Target, thiamine-phosphate synthase from a candidate-phylum bacterium: MPNDPLTQLPINPITYPMLLYVILGEEWLGERRIEDVAEKLASSGVSVIQLREHKVARDIIEDARKISIAIRDCRVPLLINNRPDIASEVNADGVHIGQDDVSIHTARKILGKNKLIGVSVHSVEEALLAEKGKANYLSFGSIFPSDTKKSIVRPISILREIKRAVQIPVFAIGGITLENIGLITKEGADGICVSRDILNREDIEKRVREYIKMLM

Starting design, a 65-residue minibinder with two helices: MSEREERFREFLDNLSEMFRELEKALDELEKTNDEEAKQEARRRMRRLRFAVSLFYYAVERSRRR

Folding the sequences together gives this model.
Amino acid sequence: MPNDPLTQLPINPITYPMLLYVILGEEWLGERRIEDVAEKLASSGVSVIQLREHKVARDIIEDARKISIAIRDCRVPLLINNRPDIASEVNADGVHIGQDDVSIHTARKILGKNKLIGVSVHSVEEALLAEKGKANYLSFGSIFPSDTKKSIVRPISILREIKRAVQIPVFAIGGITLENIGLITKEGADGICVSRDILNREDIEKRVREYIKMLM
Amino acid sequence: MSEREERFREFLDNLSEMFRELEKALDELEKTNDEEAKQEARRRMRRLRFAVSLFYYAVERSRRR
Repeated sequence: MPNDPLTQLPINPITYPMLLYVILGEEWLGERRIEDVAEKLASSGVSVIQLREHKVARDIIEDARKISIAIRDCRVPLLINNRPDIASEVNADGVHIGQDDVSIHTARKILGKNKLIGVSVHSVEEALLAEKGKANYLSFGSIFPSDTKKSIVRPISILREIKRAVQIPVFAIGGITLENIGLITKEGADGICVSRDILNREDIEKRVREYIKMLM
Repeated sequence: MSEREERFREFLDNLSEMFRELEKALDELEKTNDEEAKQEARRRMRRLRFAVSLFYYAVERSRRR
């Protein structure tokens, strides 16, 4: 009888898997309810959901609570963009913050030591500072042009430099699609962040499965 | 201890604390068996599982440097 558990798998993995991080908000929602989309994402195998919205705090809190209920039995963390106070209020799993947002120290003070803090970084120096400040993970981008005209496309070589400098995970973000993901897989990212290419679809579950197959 | 090793140990310490917090939540659930204790244990389990995943990929990738 075979004793090797790999002989019993349908696929023998030969690459390092990457994590799939989805950023969810009103921008690509259309007529769908945000909690239904979140449930589909969580049940389809995404690693993380971030709620990112440009609404007043009350409306963000309402959406976060709907999402939390919809995914309560799933193994997927919910992070809040920008607002550790909202993340604390709704008891989310953590926050993702940028360089112009509250400091990591302030976010940690609000959230406590048992919540996740992710930080957007744009250089090796910012990455080292965020790691020293005890961020749990980093994101680096934009790798490709994205839907906001305020995004700045940065050389992907900086992603490699950041990965060499820090020991915490680094996610690539900005303009990522299945068609351009191959340019990232060689650079050592621990995962990718996607929004439009998954959410702007009728069948988001299918698109998630396509990503997971590519990232495995 | 190098600066890289020190940062790595700090990451491991954070995981250990998250595991300890989960243990506390499971102990509380065992005592009270109420819905709030159940949900708190689930939240802490979810956070720890994600953090372990991040740690695994960070370690796996640094072996290739």

The site consists mostly of loops, with parts of several strands and helices. Here the target offers hydrophobic side chains, including Leu19, Val48, Leu116 and Phe171, along with charged ones such as Asp93, Glu131, Lys163 and Asp190. All structures and binding outcomes below are computed, and nothing has been measured.

Each trial applies a set of binder swaps to the incumbent, the best design so far. The first incumbent is the starting design, which has no reliably predicted position on the target.

## Trial 1: positions 4 and 50

Arg4Ala/Phe50Glu removes a charge from helix 1 and puts an acid in place of an aromatic ring in helix 2. Neither old residue has contacts that can be assigned. With these swaps applied, binding is predicted to be reduced. The variant has no dependable pose either, so contacts cannot explain the result, and the starting design stays.

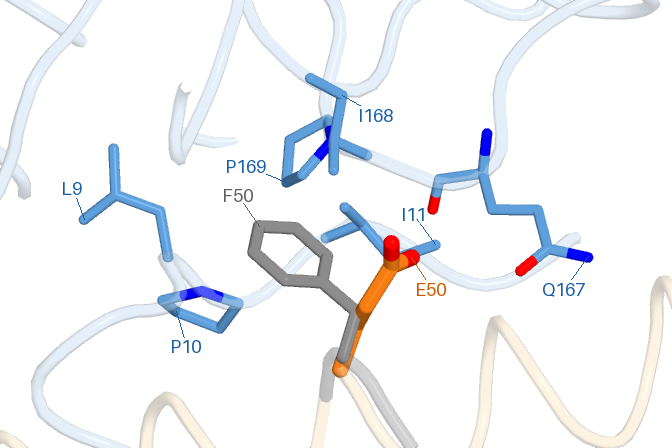
Phe50Glu, with the old binder laid onto the new pose, shows the old side chain in gray, the new one in orange and target residues, including Ile11, Ile168 and Pro169, in blue. Throughout, dashed lines are the polar contacts of just the one model drawn; the discussion ignores those that don't recur across predictions.

## Trial 2: positions 51 and 56

Ala51Met/Tyr56Asn changes two helix 2 residues, again with no known partners. When the pair is applied, the modelled interaction strengthens, and this variant becomes the incumbent.

The binder now takes up a defined position. Its Met51 lies against target Leu116, Asn136 and Pro169, and its Asn56 meets target Tyr16. The longer methionine plausibly fills space that alanine cannot reach, although either swap could be responsible.

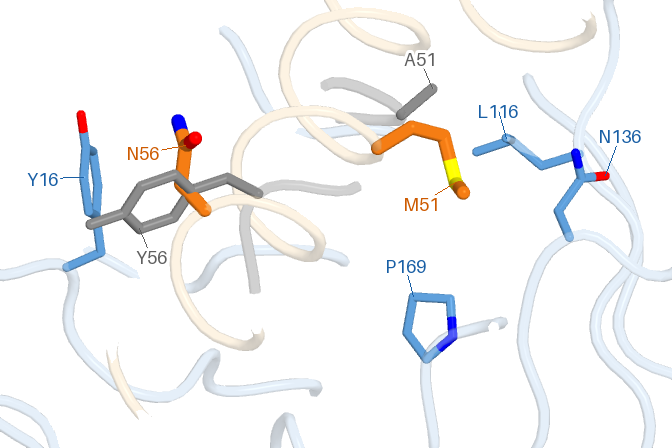
Ala51Met/Tyr56Asn is shown with target Tyr16, Leu116, Asn136 and Pro169.

## Trial 3: positions 7, 17 and 62

The swaps are Arg7Val/Glu17Ser/Ser62Tyr. Binder Arg7 forms a salt bridge with target Glu131 and a hydrogen bond to the backbone of target Ala165. Glu17 grazes target Lys113, and Ser62 has no regular partner. This variant is predicted to bind more loosely and is dropped. Its placement becomes uncertain, perhaps through losing the arginine's bonds, though the other swaps may matter as much.

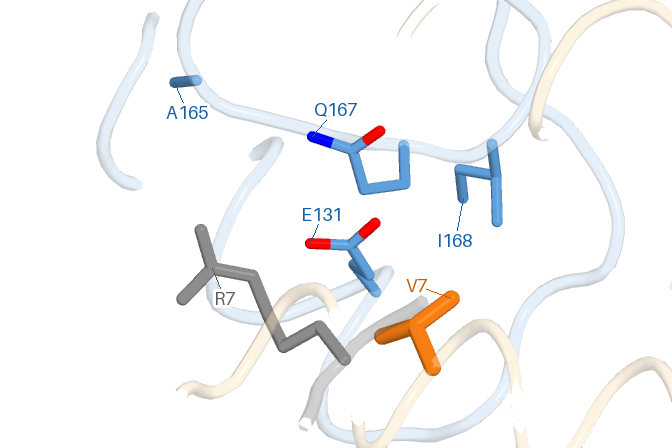
Arg7Val is shown with target Glu131, Ala165, Gln167 and Ile168.

## Trial 4: positions 44, 47 and 60

Arg44Lys/Arg47Ser/Glu60Gln alters helix 2. Arg44 rests on target Asn114, and Glu60 skims target Ile14 and Tyr16. Arg47 pairs with target Asp93, hydrogen-bonds to Asn114 and lies along Lys115 and Leu116. Once the swaps are introduced, the design becomes a weaker binder in the prediction and is set aside. No clear pose survives. Serine is short and uncharged, so losing the Asp93 salt bridge is a likely contributor.

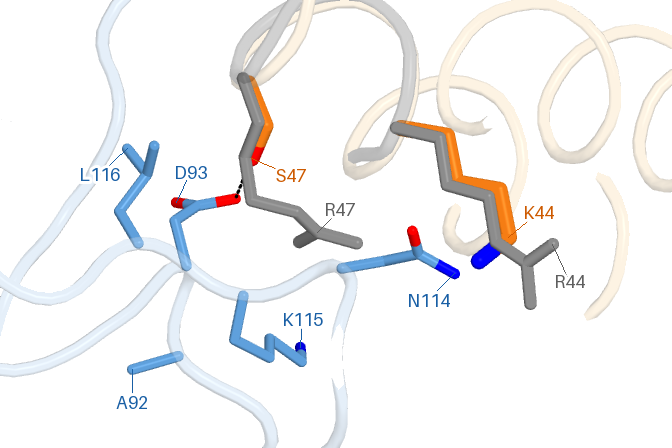
Arg44Lys/Arg47Ser is shown with target Asp93, Asn114, Lys115 and Leu116.

## Trial 5: positions 7, 18 and 43

Arg7Gly/Met18Tyr/Arg43Phe replaces the arginine paired with target Glu131, a methionine brushing target Asn114 and Leu116, and an arginine touching target Asn91. Predicted binding suffers badly, so the incumbent stays. With no trustworthy pose, the cause is open: glycine may destabilize helix 1, or the new rings may fit poorly.

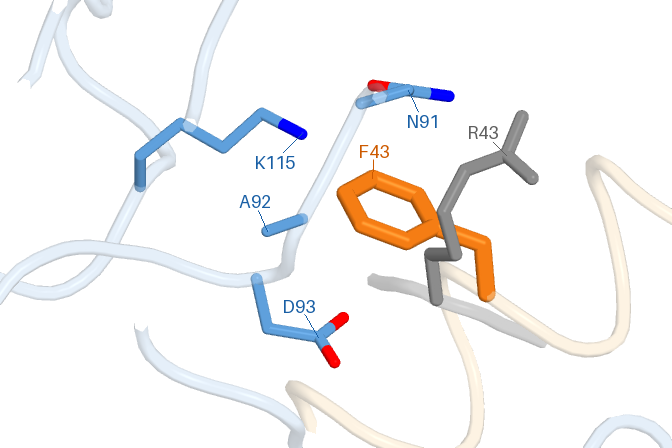
Arg43Phe is shown with target Asn91, Ala92, Asp93 and Lys115.

## Trial 6: positions 50, 57 and 64

The swaps are Phe50Val/Tyr57Leu/Arg64Leu. Binder Phe50 sits among target Leu19, Val48, Pro77, Leu116, Tyr137 and Phe171. Binder Tyr57 covers target Tyr16, Pro17, Met18 and Asp190, while Arg64 makes no lasting contact. With these applied, binding is expected to be reduced, and the variant is discarded. It no longer settles in one place, possibly because valine is too small to span the hydrophobic patch.

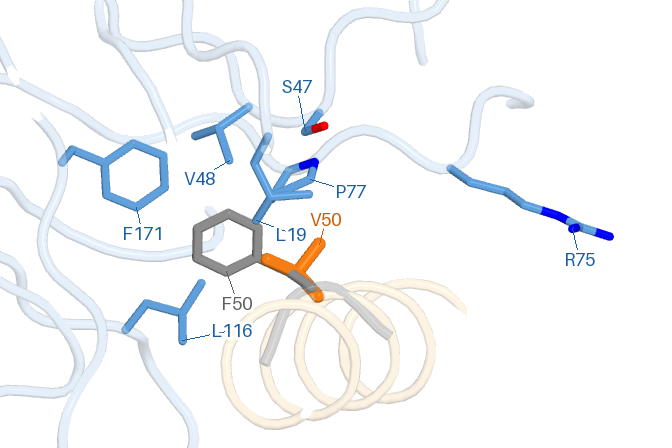
Phe50Val is shown with target Leu19, Val48, Pro77, Leu116 and Phe171.

## Trial 7: positions 8, 57 and 65

Phe8Val/Tyr57Trp/Arg65Glu enlarges the ring beside target Tyr16 and Asp190. Binder Phe8 and Arg65 only graze target Gln167 and Gly188, respectively. When the set is applied, the computed interaction weakens, and the incumbent stays. The pose is unresolved. Tryptophan may be too bulky, or Glu65 may be unfavorable at the helix's partially negative C-terminal end.

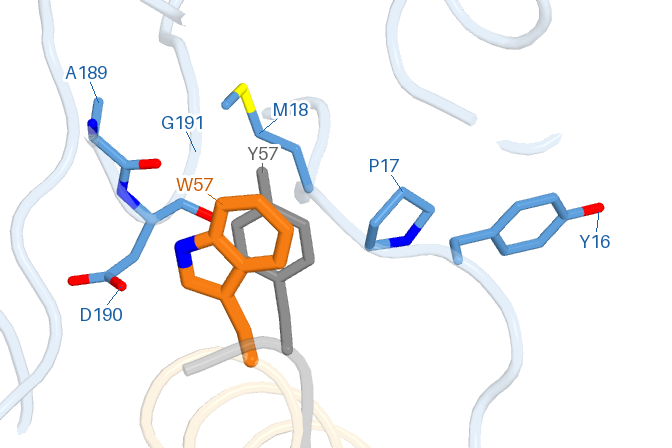
Tyr57Trp is shown with target Tyr16, Pro17, Met18 and Asp190.

## Trial 8: positions 21, 50 and 61

The swaps are Glu21Arg/Phe50Leu/Arg61Gln. Glu21 touches target Asn114, Phe50 occupies the hydrophobic patch, and Arg61 hydrogen-bonds to the target backbone at Thr185 and Lys186. The variant is predicted to bind far more loosely and is dropped. It cannot be placed reliably. As in trial 6, a smaller residue at 50 accompanies a loss, but removing Arg61 could also account for it.

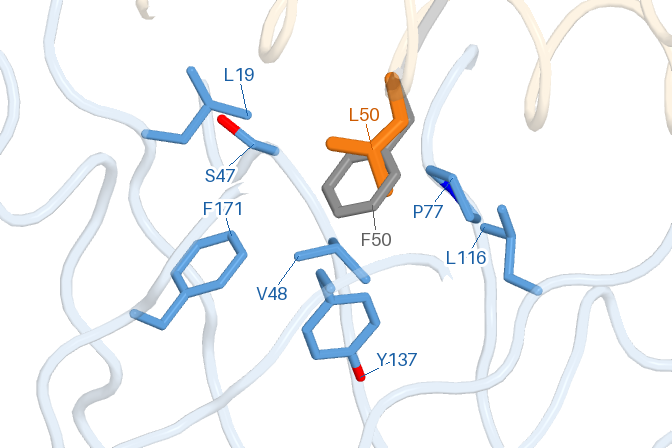
Phe50Leu, with the variant laid onto the earlier design's pose, is shown with target Leu19, Val48, Pro77 and Leu116.

## Trial 9: positions 7, 53 and 57

Arg7Thr/Ser53Lys/Tyr57Arg replaces the partner of target Glu131, a serine against target Leu19, and the tyrosine over target Tyr16 and Asp190. Once these are introduced, the design becomes a far tighter binder in the model, and all three swaps carry forward.

Binder Arg57 forms a salt bridge with target Asp190, hydrogen-bonds to the backbone of Tyr16 and Ala189, and lies against Met18 and Leu19. Binder Thr7 meets target Gln167, and Lys53 keeps the Leu19 contact. Nearby, binder Phe50 trades target Leu19 for Ser47.

Arginine seems well suited to position 57: its aliphatic stem can follow nonpolar surface while its charged tip serves both an acid and backbone carbonyls. That is the likeliest source of the gain, although the swap is not tested alone.

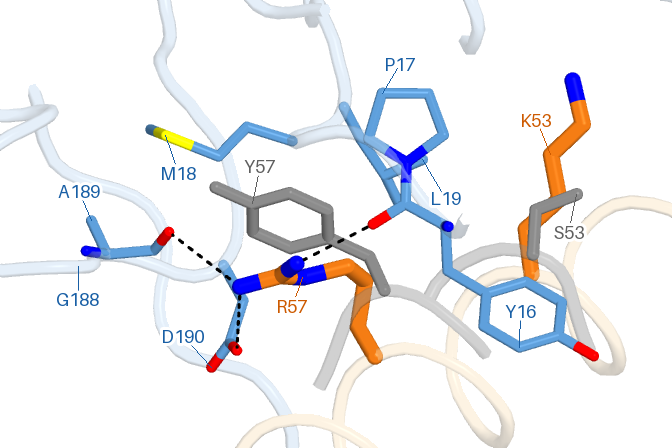
Ser53Lys/Tyr57Arg is shown with target Tyr16, Met18, Leu19, Ala189 and Asp190.

## Trial 10: positions 4 and 17

Arg4His/Glu17Ser replaces an arginine resting on target Gln167 and a glutamate that now has no consistent partner. Predicted binding suffers, and neither swap is kept.

His4 still touches Gln167, and Ser17 reaches target Lys113 and hydrogen-bonds to Asn114. However, binder Arg20 now lies near the like-charged Lys113, and binder Met51 loses target Leu116. These indirect costs may outweigh the new bond.

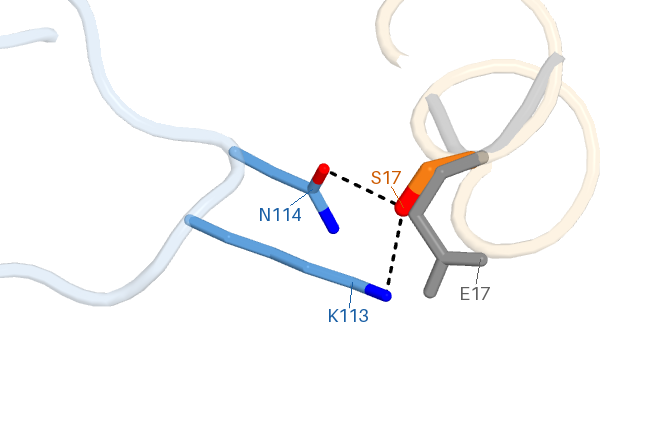
Glu17Ser is shown with target Lys113 and Asn114.

## Trial 11: positions 7, 10 and 41

The swaps are Thr7Val/Glu10Asp/Ala41Val. Thr7 touches target Gln167, Glu10 pairs with target Lys134, and Ala41 has no regular partner. With these applied, binding is predicted to be enhanced, making this the incumbent.

Val7 touches target Glu131 as well as Gln167, Asp10 preserves the salt bridge, and Val41 stays off the interface. Closer packing at position 7 may help, but the contact changes are small. Val7 also appears in the losing trial 3, where it replaces arginine alongside different swaps, so its value may depend on context.

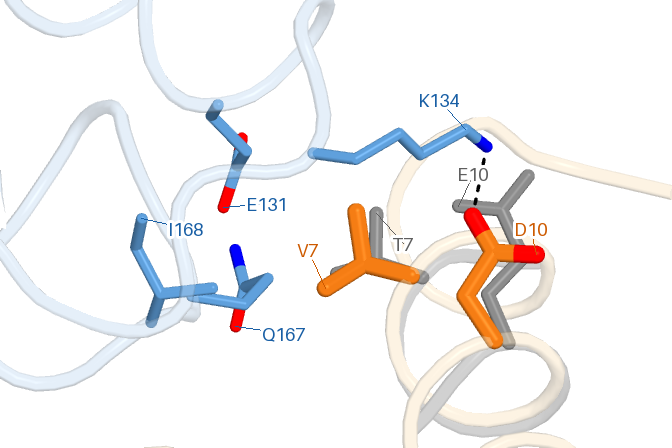
Thr7Val/Glu10Asp is shown with target Glu131, Lys134, Gln167 and Ile168.

## Trial 12: positions 57 and 61

Arg57Tyr/Arg61Gln replaces two arginines that now both pair with target Asp190. Arg57 also hydrogen-bonds to the target backbone at Tyr16, Ala189 and Asp190, and Arg61 does so at Lys163, Val166, Gln167 and Ile168. When the swaps are applied, the interaction is expected to weaken sharply, and the incumbent stays.

Tyr57 still covers the area and bonds to the backbone of target Pro17, while Gln61 bonds only to target Lys163. Neither neutral residue can balance the charge of Asp190, which probably explains much of the loss. Binder Phe8 and Phe11 also lose touch with target Gln167 and Pro169.

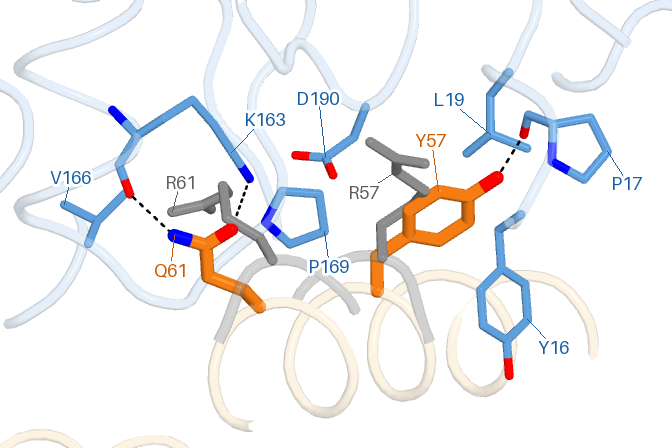
Arg57Tyr/Arg61Gln is shown with target Tyr16, Pro17, Lys163, Val166 and Asp190.

## Trial 13: positions 4, 57 and 61

Arg4His/Arg57Tyr/Arg61Gln replaces the same partners of target Asp190, plus the arginine against target Gln167. This variant is predicted to bind more loosely than the incumbent and is dropped.

The Asp190 salt bridges are again missing, but the loss is less severe than in trial 12, which differs only at position 4. His4 hydrogen-bonds to Gln167 here, as it does not in trial 10, and may compensate in part.

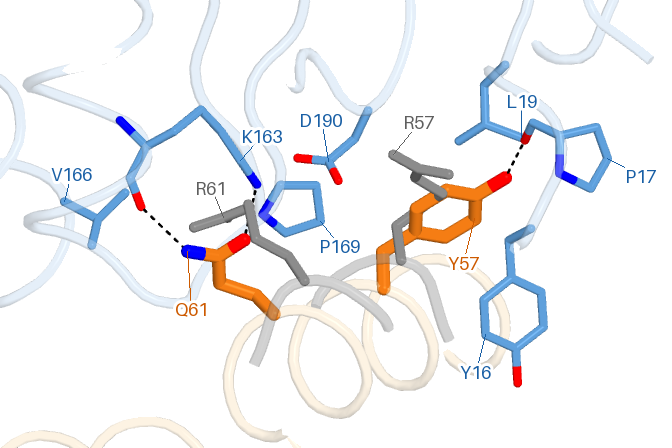
Arg57Tyr/Arg61Gln is shown with target Tyr16, Leu19, Lys163, Pro169 and Asp190.

## Trial 14: positions 49 and 53

Arg49Phe/Lys53Val replaces an arginine close to the like-charged target Arg75 and a lysine lying on target Leu19. Once the pair is introduced, the design is computed to be a weaker binder and is not kept.

Val53 retains Leu19, but Phe49 finds no stable partner, so removing the apparent repulsion also removes a contact. Binder Phe8, Phe11 and Arg42 lose packing against target Gln167, Pro169 and Asp73, suggesting a wider shift in fit.

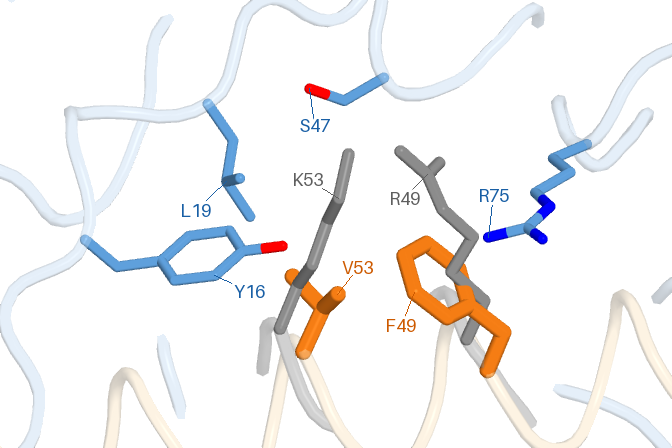
Arg49Phe/Lys53Val is shown with target Tyr16, Leu19, Ser47 and Arg75.

## Trial 15: positions 14, 26 and 57

The swaps are Asn14Val/Leu26Val/Arg57Tyr. Asn14 skims target Lys113, Asn114 and Asn136, Leu26 has no regular target partner, and Arg57 holds target Asp190 and nearby backbone. Modelled binding suffers heavily, leaving the incumbent in place.

Val14 only grazes Lys113, Val26 stays off the interface, and Tyr57 sits as in trial 12, without a salt bridge. Keeping Arg61 does not appear to make up for losing Arg57, although the valines, which favor helices poorly, could add to the cost.

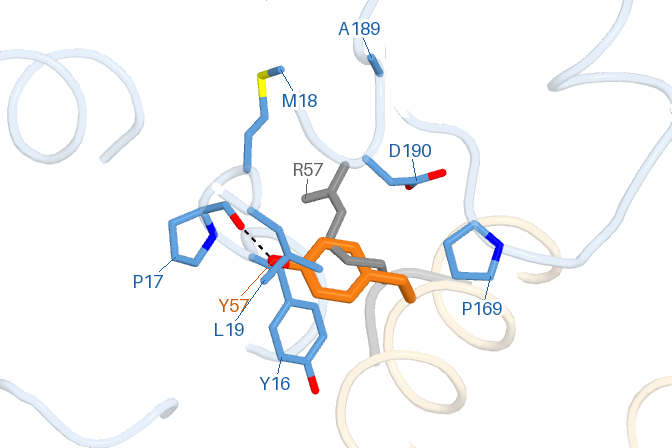
Arg57Tyr is shown with target Tyr16, Pro17, Leu19, Pro169 and Asp190.

## Trial 16: positions 14, 61 and 62

Asn14Val/Arg61Gln/Ser62Tyr replaces the same lightly engaged asparagine, the arginine linking target Asp190 to the backbone around Val166, and a serine brushing target Gln167. With these applied, binding is predicted to be greatly reduced, and the variant is discarded.

Gln61 merely rests on target Lys163, while Val14 and Tyr62 make no lasting contact. Binder Arg57 also loses its bond to the Asp190 backbone. This suggests that the two arginines work together, though neither is ever swapped alone.

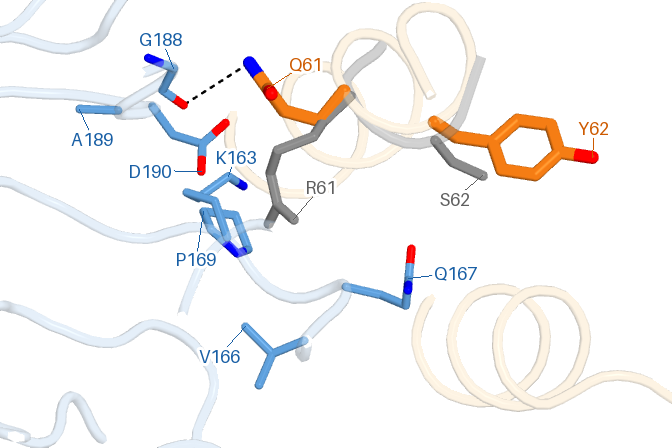
Arg61Gln/Ser62Tyr is shown with target Lys163, Val166, Gln167 and Asp190.

## The resulting design

The best design overall comes from trial 11: MSEREEVFRDFLDNLSEMFRELEKALDELEKTNDEEAKQEVRRRMRRLRFMVKLFNRAVERSRRR

It carries Arg7Val/Glu10Asp/Ala41Val/Ala51Met/Ser53Lys/Tyr56Asn/Tyr57Arg relative to the start. Its modelled interface is well defined, and its predicted binding is far better.

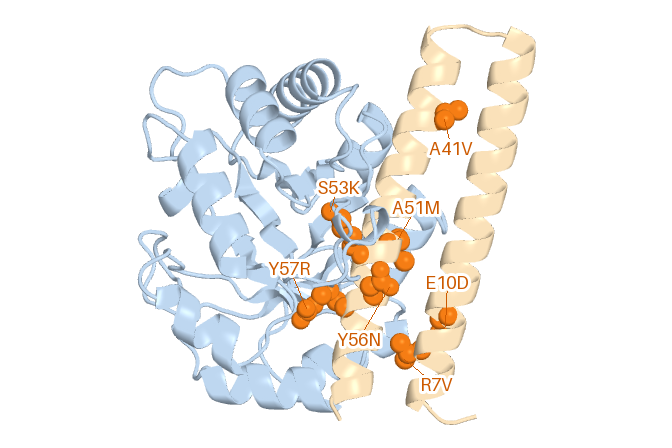
The final complex shows the target in pale blue, the binder in pale orange and the side chains that differ from the start as orange spheres.

## What this target wants

The predictions favor an interface carried mainly by helix 2. The best-supported feature is arginine at binder positions 57 and 61, long enough to engage both target Asp190 and the surrounding backbone. Beside these, the models favor large hydrophobic residues: Phe50 against target Val48, Pro77 and Leu116, Met51 against target Asn136, and the untested Leu54 against target Tyr137, Pro169 and Phe171. Binder Lys53 and Asn56 cover target Leu19 and Tyr16. Earlier in the helix, Arg46 and Arg47 pair with target Asp93, and Arg42 with target Asp73.

On helix 1, the favored arrangement is a compact residue at 7 beside target Glu131 and Gln167, an acid at 10 for target Lys134, and phenylalanines at 8 and 11 along target Gln167 to Pro169.

The predictions disfavor variants that neutralize 57 or 61, shrink Phe50, or shorten Arg47. They also show that adding a peripheral hydrogen bond or removing a like-charge pair need not help when packing is lost elsewhere. Because every trial combines swaps, these preferences are firmer for groups of residues than for any single one.